Reading a series of nanobody variants against a DUF523 protein

The target is a bacterial DUF523 domain-containing protein.

Target sequence: MRETVLVSACLLGLATRYDGKRLLEPRARDLLERYRVVPVCPEQLGGLPTPRPPAEILGGDGGAVLSGAARVINARGEDVTGAFLRGAEEVLRLARLLGARQAFLKAQSPSCGLHPLGVTAALLLREGLEVYEWA

Starting nanobody, numbered sequentially rather than by an antibody scheme: QVQLQESGGGLVQPGGSLRLSCAASGFTIEYVSMYWVRQAPEKGLEWVSTIWHGGGATYYKDSVKGRFTVSRDNAKNTLYLQMNSLKPEDAAQYYCARLDYSSKDFGYRGQGTQVTVSS

Predicted structure:
């Protein structure tokens, strides 16, 4: 029986990016062959629309957002920290519900990236999941 | 001590153009996202435009797209807003800003520069 993993939805060609564009990561087909894949978009799960203004973390990284030391601000200057936190918690809830221990997340995302560390990536790592960053 | 000083405002006829400047000191504008905001009488601050850190992607309020252009000169540490095809609705005090980590809002901004559009 194949292991269940979480994958950033945009890597699978779903139109969930902040700009509404599709990106199909070529390696995504290998994941589909090897795993039971569950697509997630933390920003949508947190209630943000598609398309939406891009966002950045101000005052630290995703770990700092989890501790309340930093905020997530979009290109219009709006504070979207609450949506990012809700989305991260929903992804974690899915991981626990489905027994997923690995996540393949989109690079250079304030939610999903590792370098710099995004909000969802930070929460999953803190809770013991293996997180891999894909372009 | 972060300081921002806006200049270049004035009186212009509808359809006219102005170029606003924002001289920054105490930080390097290339490495932060910079904002233009404006305030008309008896109204709150309204976001107008953003130039994103790093590669300098730009974003605009829908009502100014195609008429306004935000840019920066990193060598002069100066932010610009080119405003073309000005309308009476654009009249406001204009501020350049960056977000203050310790505040909820645009805590770092200058005194502003007045843009007036009248026949």
């Amino acid at each position: 029986m194949r292991e269940t993993v979480l994958v950033s939805a945009c890597l699978l060609g779903l139109a969930t990016r902040y700009d509404g564009k599709r990106l199909l990561e070529p390696r995504a087909r290998d994941l589909l062959e090897r795993y039971r894949v569950v697509p997630v978009c933390p920003e949508q799960l947190g209630g943000l629309p598609t398309p939406r203004p891009p966002a950045e973390i101000l005052g630290g990284d995703g770990g700092a957002v989890l501790s309340g030391a930093a905020r997530v601000i979009n290109a219009r200057g709006e504070d979207v920290t609450g949506a990012f936190l809700r989305g991260a918690e929903e992804v974690l809830r899915l991981a626990r519900l489905l027994g997923a221990r690995q996540a393949f997340l989109k690079a250079q995302s304030p939610s999903c990236g590792l370098h710099p560390l995004g909000v969802t990536a930070a929460l999953l790592l803190r809770e013991g999941l293996e997180v891999y960053e894909w372009a | 001590q972060v300081q921002l000083q806006e200049s270049g405002g004035g009186l212009v006829q509808p359809g006219g153009s102005l170029r606003l400047s924002c001289a920054a000191s105490g930080f390097t504008i290339e490495y932060v996202s910079m904002y233009w905001v404006r305030q008309a009488p008896e109204k709150g601050l309204e976001w107008v435009s953003t130039i994103w850190h790093g590669g300098g992607a730009t974003y605009y309020k829908d009502s100014v797209k195609g008429r306004f252009t935000v840019s920066r000169d990193n060598a002069k540490n100066t932010l610009y807003l080119q405003m073309n095809s000005l309308k009476p609705e654009d009249a406001a005090q204009y501020y350049c800003a960056r977000l203050d980590y310790s505040s909820k809002d645009f805590g770092y901004r200058g005194q502003g520069t007045q843009v007036t559009v009248s026949s």

All structures and outcomes here are computed predictions, and none was measured in an experiment.

1. Q: What happens when W52A removes the large indole ring from the binder's CDR2? A: Predicted binding is reduced, so the starting design remains the parent, the running best on which each trial is built. Neither version can be placed reliably on the target, which leaves no contacts to explain the difference. Alanine offers much less surface to bury than tryptophan, a plausible reason for the loss.

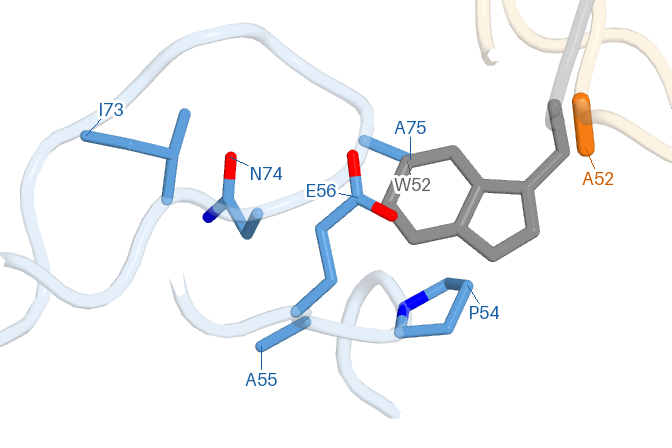
W52A, with the old side chain in gray, the new one in orange, and target residues including Pro54, Glu56 and Ala75 in blue. Throughout, dashed lines are the polar contacts of just the one model drawn; the text counts only contacts that most of the models share.

2. Q: How does Y101R, which trades an aromatic ring in CDR3 for a long, positively charged side chain, affect the design? A: It improves predicted binding and is carried forward. The Tyr101 parent has no dependable placement, but this variant settles on the target. Binder Arg101 hydrogen-bonds to the backbone of Ala69 in a target loop, while its own backbone bonds to target Arg71. Arginine's reach and hydrogen-bond donors probably suit the exposed loop backbone.

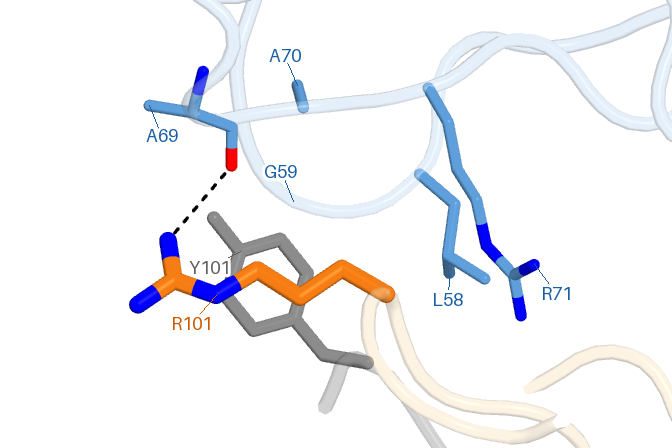
Y101R beside target Leu58, Gly59, Ala69 and Arg71.

3. Q: Next door in CDR3, what follows when D100Q replaces a short acid with a longer, neutral amide? A: Predicted binding is reduced, and Asp100 stays. In the parent, this residue hydrogen-bonds through its backbone to target Arg71, whereas with glutamine the binder's position becomes uncertain. Glutamine has the same backbone atoms, so that contact does not explain the result. Aspartate may help set the shape of the loop.

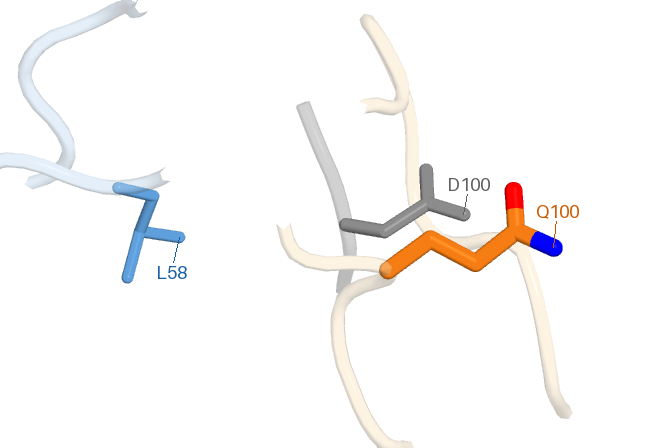
D100Q near target Leu58.

4. Q: What does Y35K, a lysine in place of a CDR1 tyrosine, do? A: It greatly reduces predicted binding and is dropped. Binder Tyr35 rests against target Gly77, and the lysine variant finds no convincing arrangement on the target. Glycine has no side chain and leaves its backbone open to a flat ring. A flexible, charged lysine is probably a poor substitute on such a surface.

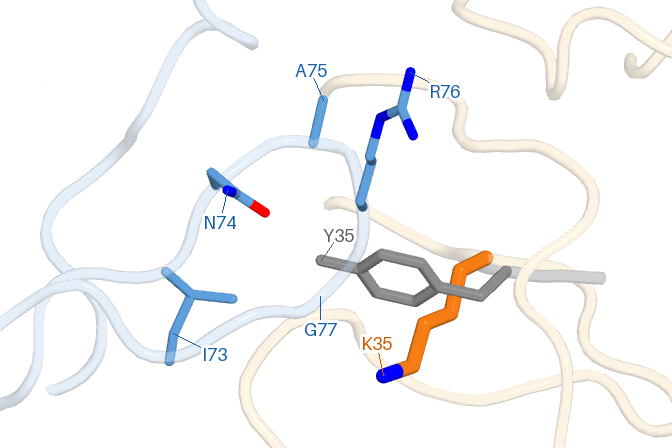
Y35K beside the target stretch from Ile73 to Gly77.

5. Q: How does the design respond to L99F, which puts a larger hydrophobic residue in CDR3? A: Predicted binding is essentially unchanged, and the parent keeps its leucine. Binder Leu99 lies against target Ile73 and Gly77, and phenylalanine keeps both while also reaching Leu58. Elsewhere, binder Arg101 loses its backbone bond to target Arg71, and binder Phe106 leaves target Gly77. The gain and the losses appear to cancel.

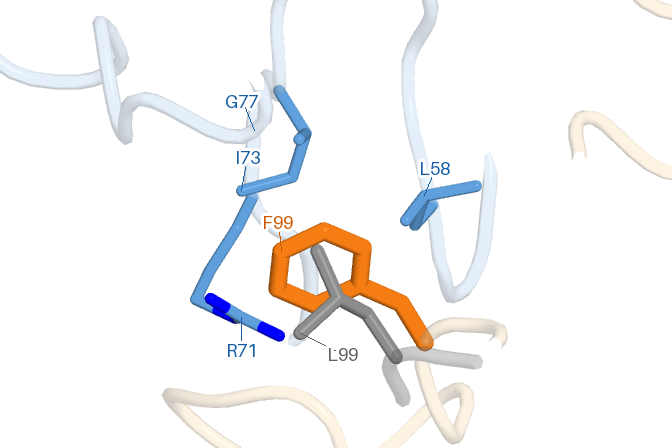
L99F among target Leu58, Arg71, Ile73 and Gly77.

6. Q: What comes of G107Y, which gives a CDR3 glycine position an aromatic side chain? A: Predicted binding is improved, making this variant the parent. Gly107 has no consistent contact, and Tyr107 only grazes target Arg76 and Gly77. More happens nearby: binder Arg101 gains contact with target Leu58, and binder Phe106 with target Arg71 and Ile73. In exchange, binder Tyr35 leaves target Gly77, and the backbones of binder Asp100 and Arg101 release target Arg71. Tyrosine may act indirectly, favoring a loop shape that fits the target's strands more closely.

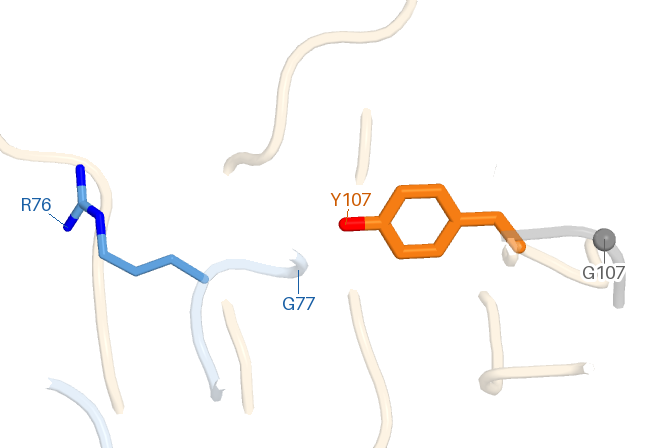
G107Y near target Arg76 and Gly77, with the old binder superimposed on the new pose.

7. Q: With Tyr107 in place, what is the effect of L99F? A: Here it reduces predicted binding, so Leu99 stays. In this parent, leucine already touches target Leu58 and Ile73, and phenylalanine adds Gly77. Binder Arg101 gains a backbone-to-backbone hydrogen bond with target Gly59, but loses its contact with target Leu58 and its bond to the Ala69 backbone. The bulkier ring seems to shift a useful neighbor.

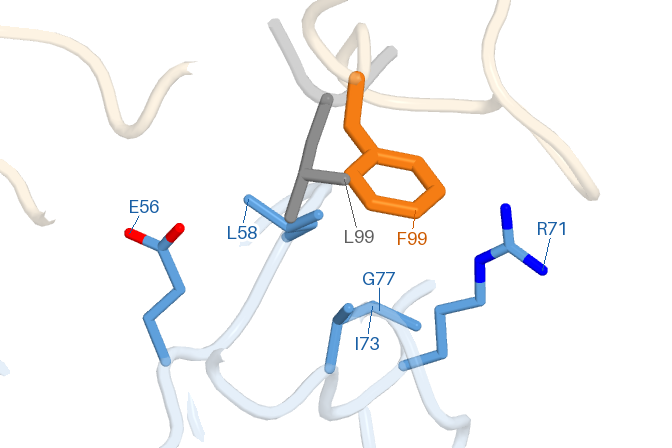
L99F with target Glu56, Leu58, Ile73 and Gly77.

8. Q: What if L99F is paired with K104G, which removes a charged side chain from CDR3? A: Predicted binding is sharply reduced, and neither mutation is kept. Phe99 meets target Leu58 and Ile73, just as leucine does. Lys104 has no lasting target contact, while Gly104 bonds through its backbone to target Arg71. However, binder Arg101 loses its bond to target Ala69, and binder Phe106 parts from target Ile73. This trial alone cannot divide the cost between the mutations.

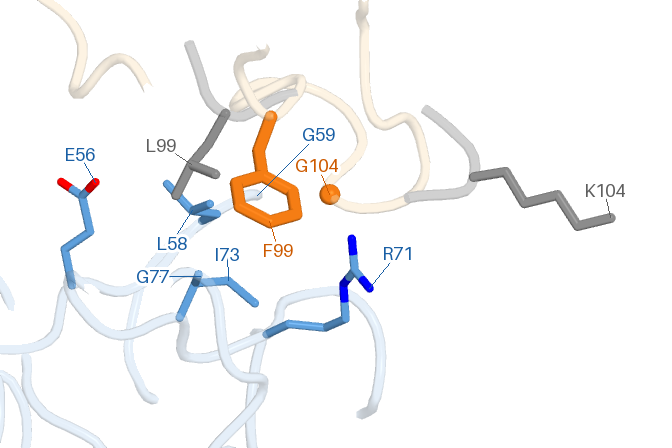
L99F and K104G with target residues including Leu58, Arg71 and Ile73.

9. Q: How does K104G fare by itself? A: It also reduces predicted binding sharply, and the parent stands. Gly104 merely brushes target Arg71, and binder Tyr35 regains target Gly77, but the bond from binder Arg101 to the target's Ala69 backbone disappears. Since Lys104 has no steady partner on the target, its contribution is probably indirect. Glycine permits many more backbone conformations and may let CDR3 slip out of shape.

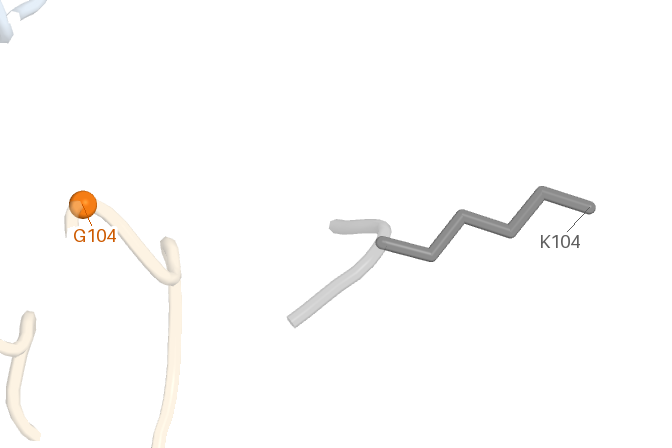
K104G, with the old binder superimposed on the new pose and no target residue near enough to show.

10. Q: What happens when R101Y returns the starting tyrosine to the current CDR3? A: The result is reduced predicted binding, so Arg101 is retained. Arginine lies against target Leu58 and Ala69 and hydrogen-bonds to the Ala69 backbone. Tyrosine covers target Leu58 and Gly59 but makes no such bond. Its hydroxyl can donate a hydrogen bond in principle, so the difficulty is probably geometric, with the donor fixed at the far end of a rigid ring.

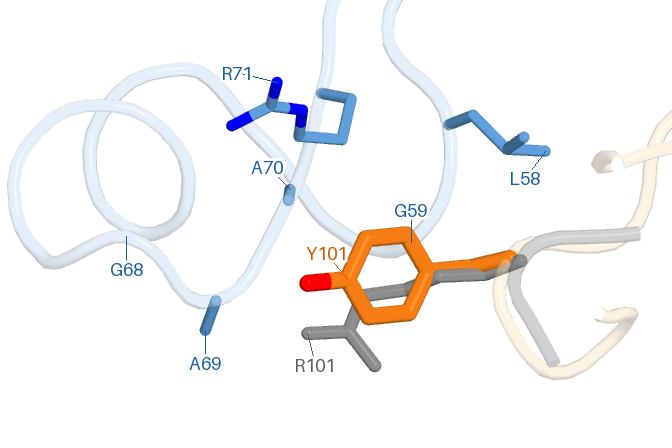
R101Y beside target Leu58, Gly59 and Ala69.

11. Q: Where does the design stand when R101Y comes with D100S, a small neutral residue at the adjacent position? A: Predicted binding is reduced relative to the parent, and the pair is set aside. Binder residue 100 only skims target Leu58, whether it is aspartate or serine. Tyr101 now spreads over target Leu58, Gly59, Ala69 and Arg71, and the backbone of binder Tyr60 gains a bond to target Arg76. The hydrogen bond to Ala69 is still absent, and broader contact apparently does not make up for it.

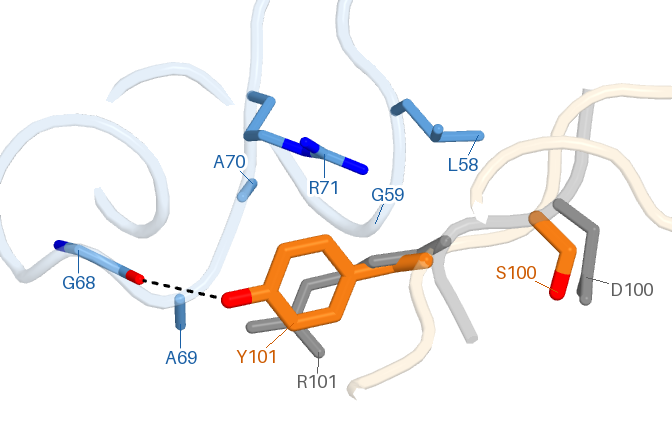
R101Y and D100S with target Leu58, Gly59, Ala69 and Arg71.

12. Q: What do H53K in CDR2 and R101H in CDR3 do together? A: They improve predicted binding, and both enter the parent. Binder His53 hydrogen-bonds to target Glu56, whereas the positively charged Lys53 forms a salt bridge with it. His101 touches target Leu58 and Gly59 and preserves arginine's bond to the Ala69 backbone. Binder Tyr60 gains a backbone bond to target Arg76, while binder Trp52 loses contact with target Asn74. Both the charge pairing and a compact ring that can donate a hydrogen bond make chemical sense, but neither mutation is tested alone, so neither can take the credit.

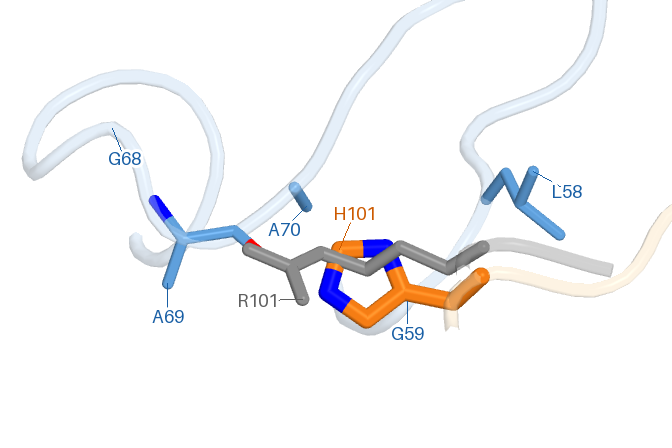
R101H beside target Leu58, Gly59 and Ala69.

13. Q: How does L99F behave alongside Lys53 and His101? A: Predicted binding is greatly reduced, and leucine is kept. Binder Leu99 contacts target Glu56, Leu58 and Ile73, and phenylalanine exchanges Glu56 for Gly77. Binder Tyr35 and Trp52 pick up target Gly77 and Asn74, respectively. Against that, binder Thr50 no longer rests on target Ala75, and binder Tyr60 and His101 lose their bonds to target Arg76 and Ala69. Such scattered changes suggest that the larger ring alters how the whole nanobody sits.

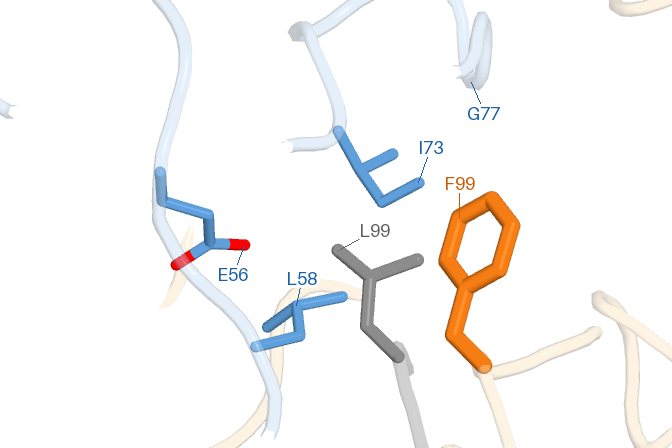
L99F among target Glu56, Leu58, Ile73 and Gly77.

14. Q: What is the outcome of Y35N, which puts a small polar amide in CDR1? A: It reduces predicted binding by a wide margin, so Tyr35 remains. In this parent, the tyrosine hydrogen-bonds to the backbone of target Asn74. With asparagine, the complex has no reliable arrangement. Asparagine can form hydrogen bonds but is probably too short here. Taken with the lysine result, this suggests that the site needs tyrosine's combination of reach, rigidity and a polar tip.

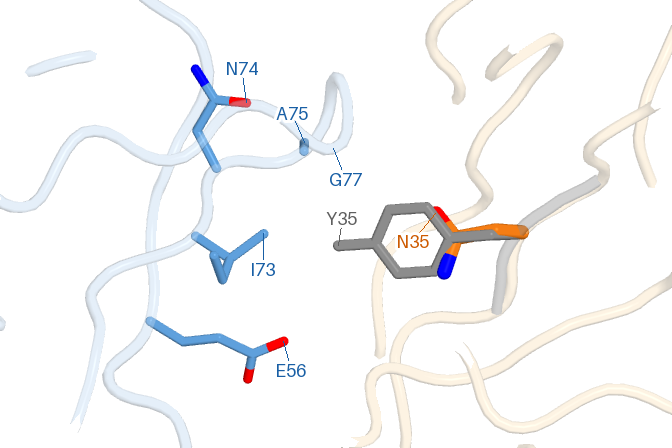
Y35N near target Ile73, Asn74 and Gly77, with the variant superimposed on the parent's pose.

15. Q: What does the pair L99F and K104G do in the His101 parent? A: Predicted binding is strongly reduced, and the parent carries on unaltered. Phe99 trades target Glu56 for Gly77, and Gly104 lightly touches target Arg71, where lysine has no regular contact. Binder Tyr35 gains target Gly77, but binder Phe106 leaves target Arg71, and binder Tyr60 and His101 lose their bonds to target Arg76 and Ala69. L99F is already costly in this parent, so the glycine's share is unclear.

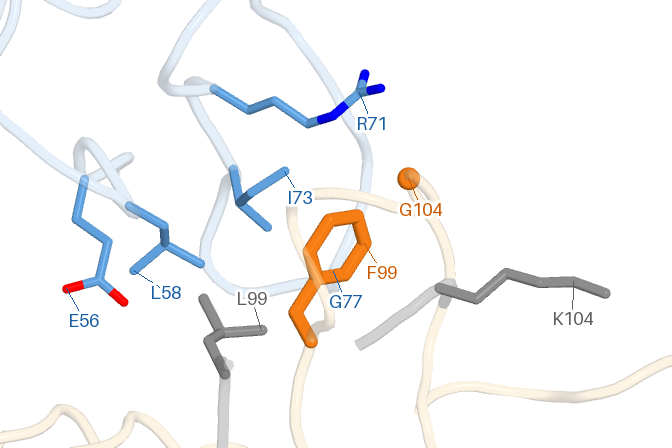
L99F and K104G with target Glu56, Leu58, Arg71, Ile73 and Gly77.

16. Q: How does Y107R, an exchange of ring for positive charge in CDR3, turn out? A: It leaves predicted binding much reduced and is not kept. Tyr107 makes only glancing contact with target Gly77, and Arg107 finds no stable partner, so direct contacts hardly explain the drop. Binder Tyr35 gains target Gly77, and the backbone of binder Ser103 bonds to target Arg71. Meanwhile, binder Tyr60 and His101 lose their bonds to target Arg76 and Ala69, and binder Phe106 separates from Arg71. Tyrosine may support a CDR3 arrangement that neither glycine nor arginine maintains.

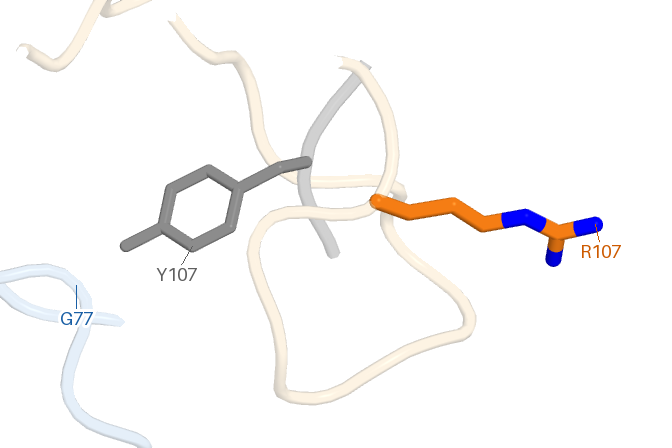
Y107R near target Gly77.

17. Q: What results from combining W52A in CDR2 with L99F in CDR3? A: Predicted binding is heavily reduced, and both mutations are discarded. Binder Trp52 spans target Pro54, Ala55, Glu56 and Ala75, while binder Leu99 meets target Glu56, Leu58 and Ile73. The double variant cannot be positioned with any confidence. L99F alone is very damaging in this parent but still gives a defined complex, which suggests that losing the broad indole surface removes a further support.

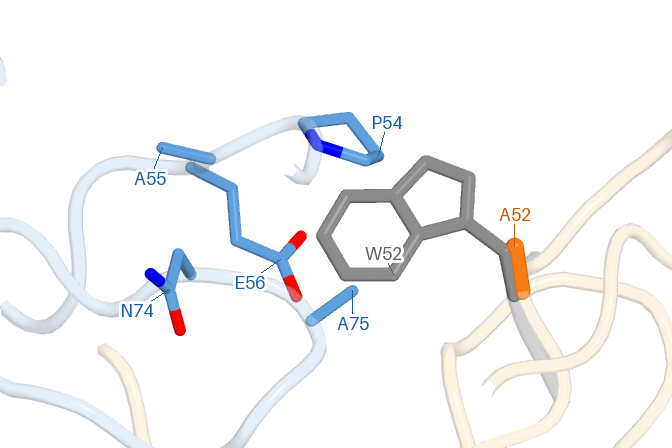
W52A near target Pro54, Ala55, Glu56 and Ala75, with the variant superimposed on the parent's pose.

The best design of the series is the variant from trial 12, which differs from the start by H53K, Y101H and G107Y. Its predicted binding is greatly improved over the start, and its interface is modelled with moderate confidence.

Final sequence: QVQLQESGGGLVQPGGSLRLSCAASGFTIEYVSMYWVRQAPEKGLEWVSTIWKGGGATYYKDSVKGRFTVSRDNAKNTLYLQMNSLKPEDAAQYYCARLDHSSKDFYYRGQGTQVTVSS

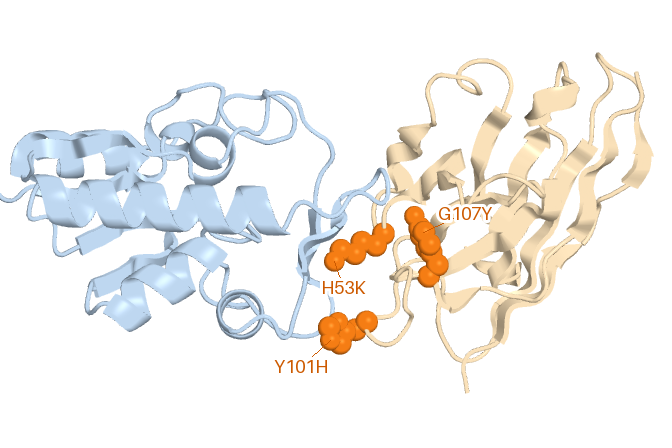
The final complex, with the target in pale blue, the binder in pale orange, and side chains that differ from the start as orange spheres.

What does this target want from a binder? In CDR3, the predictions favor hydrophobic cover for the target's strand residues Leu58 and Ile73, supplied by binder Leu99 and Phe106. They also favor a side chain at binder position 101 that can hydrogen-bond to the target's Ala69 backbone, as arginine and histidine do. Every variant with reduced predicted binding that still forms a defined complex lacks this bond.

Outside CDR3, the predictions favor a broad aromatic at binder position 52, lying over target Pro54 to Glu56 and Ala75, and a tyrosine at binder position 35 that reaches the target's Asn74 backbone. Target Glu56 takes polar partners, binder Ser33 and Lys53, although the lysine's benefit is not isolated. Binder Trp47, Thr50, Tyr59 and Tyr60 complete the modelled interface around target Ala75 and Arg76, but no trial varies them.

The predictions argue against shrinking the binder's Trp52, replacing Tyr35 with lysine or asparagine, and placing tyrosine at 101. Phenylalanine at 99 ranges from neutral to very costly, depending on the parent. They also favor keeping binder Asp100, Lys104 and Tyr107, which touch the target little or not at all yet probably help hold CDR3 in a shape that fits it.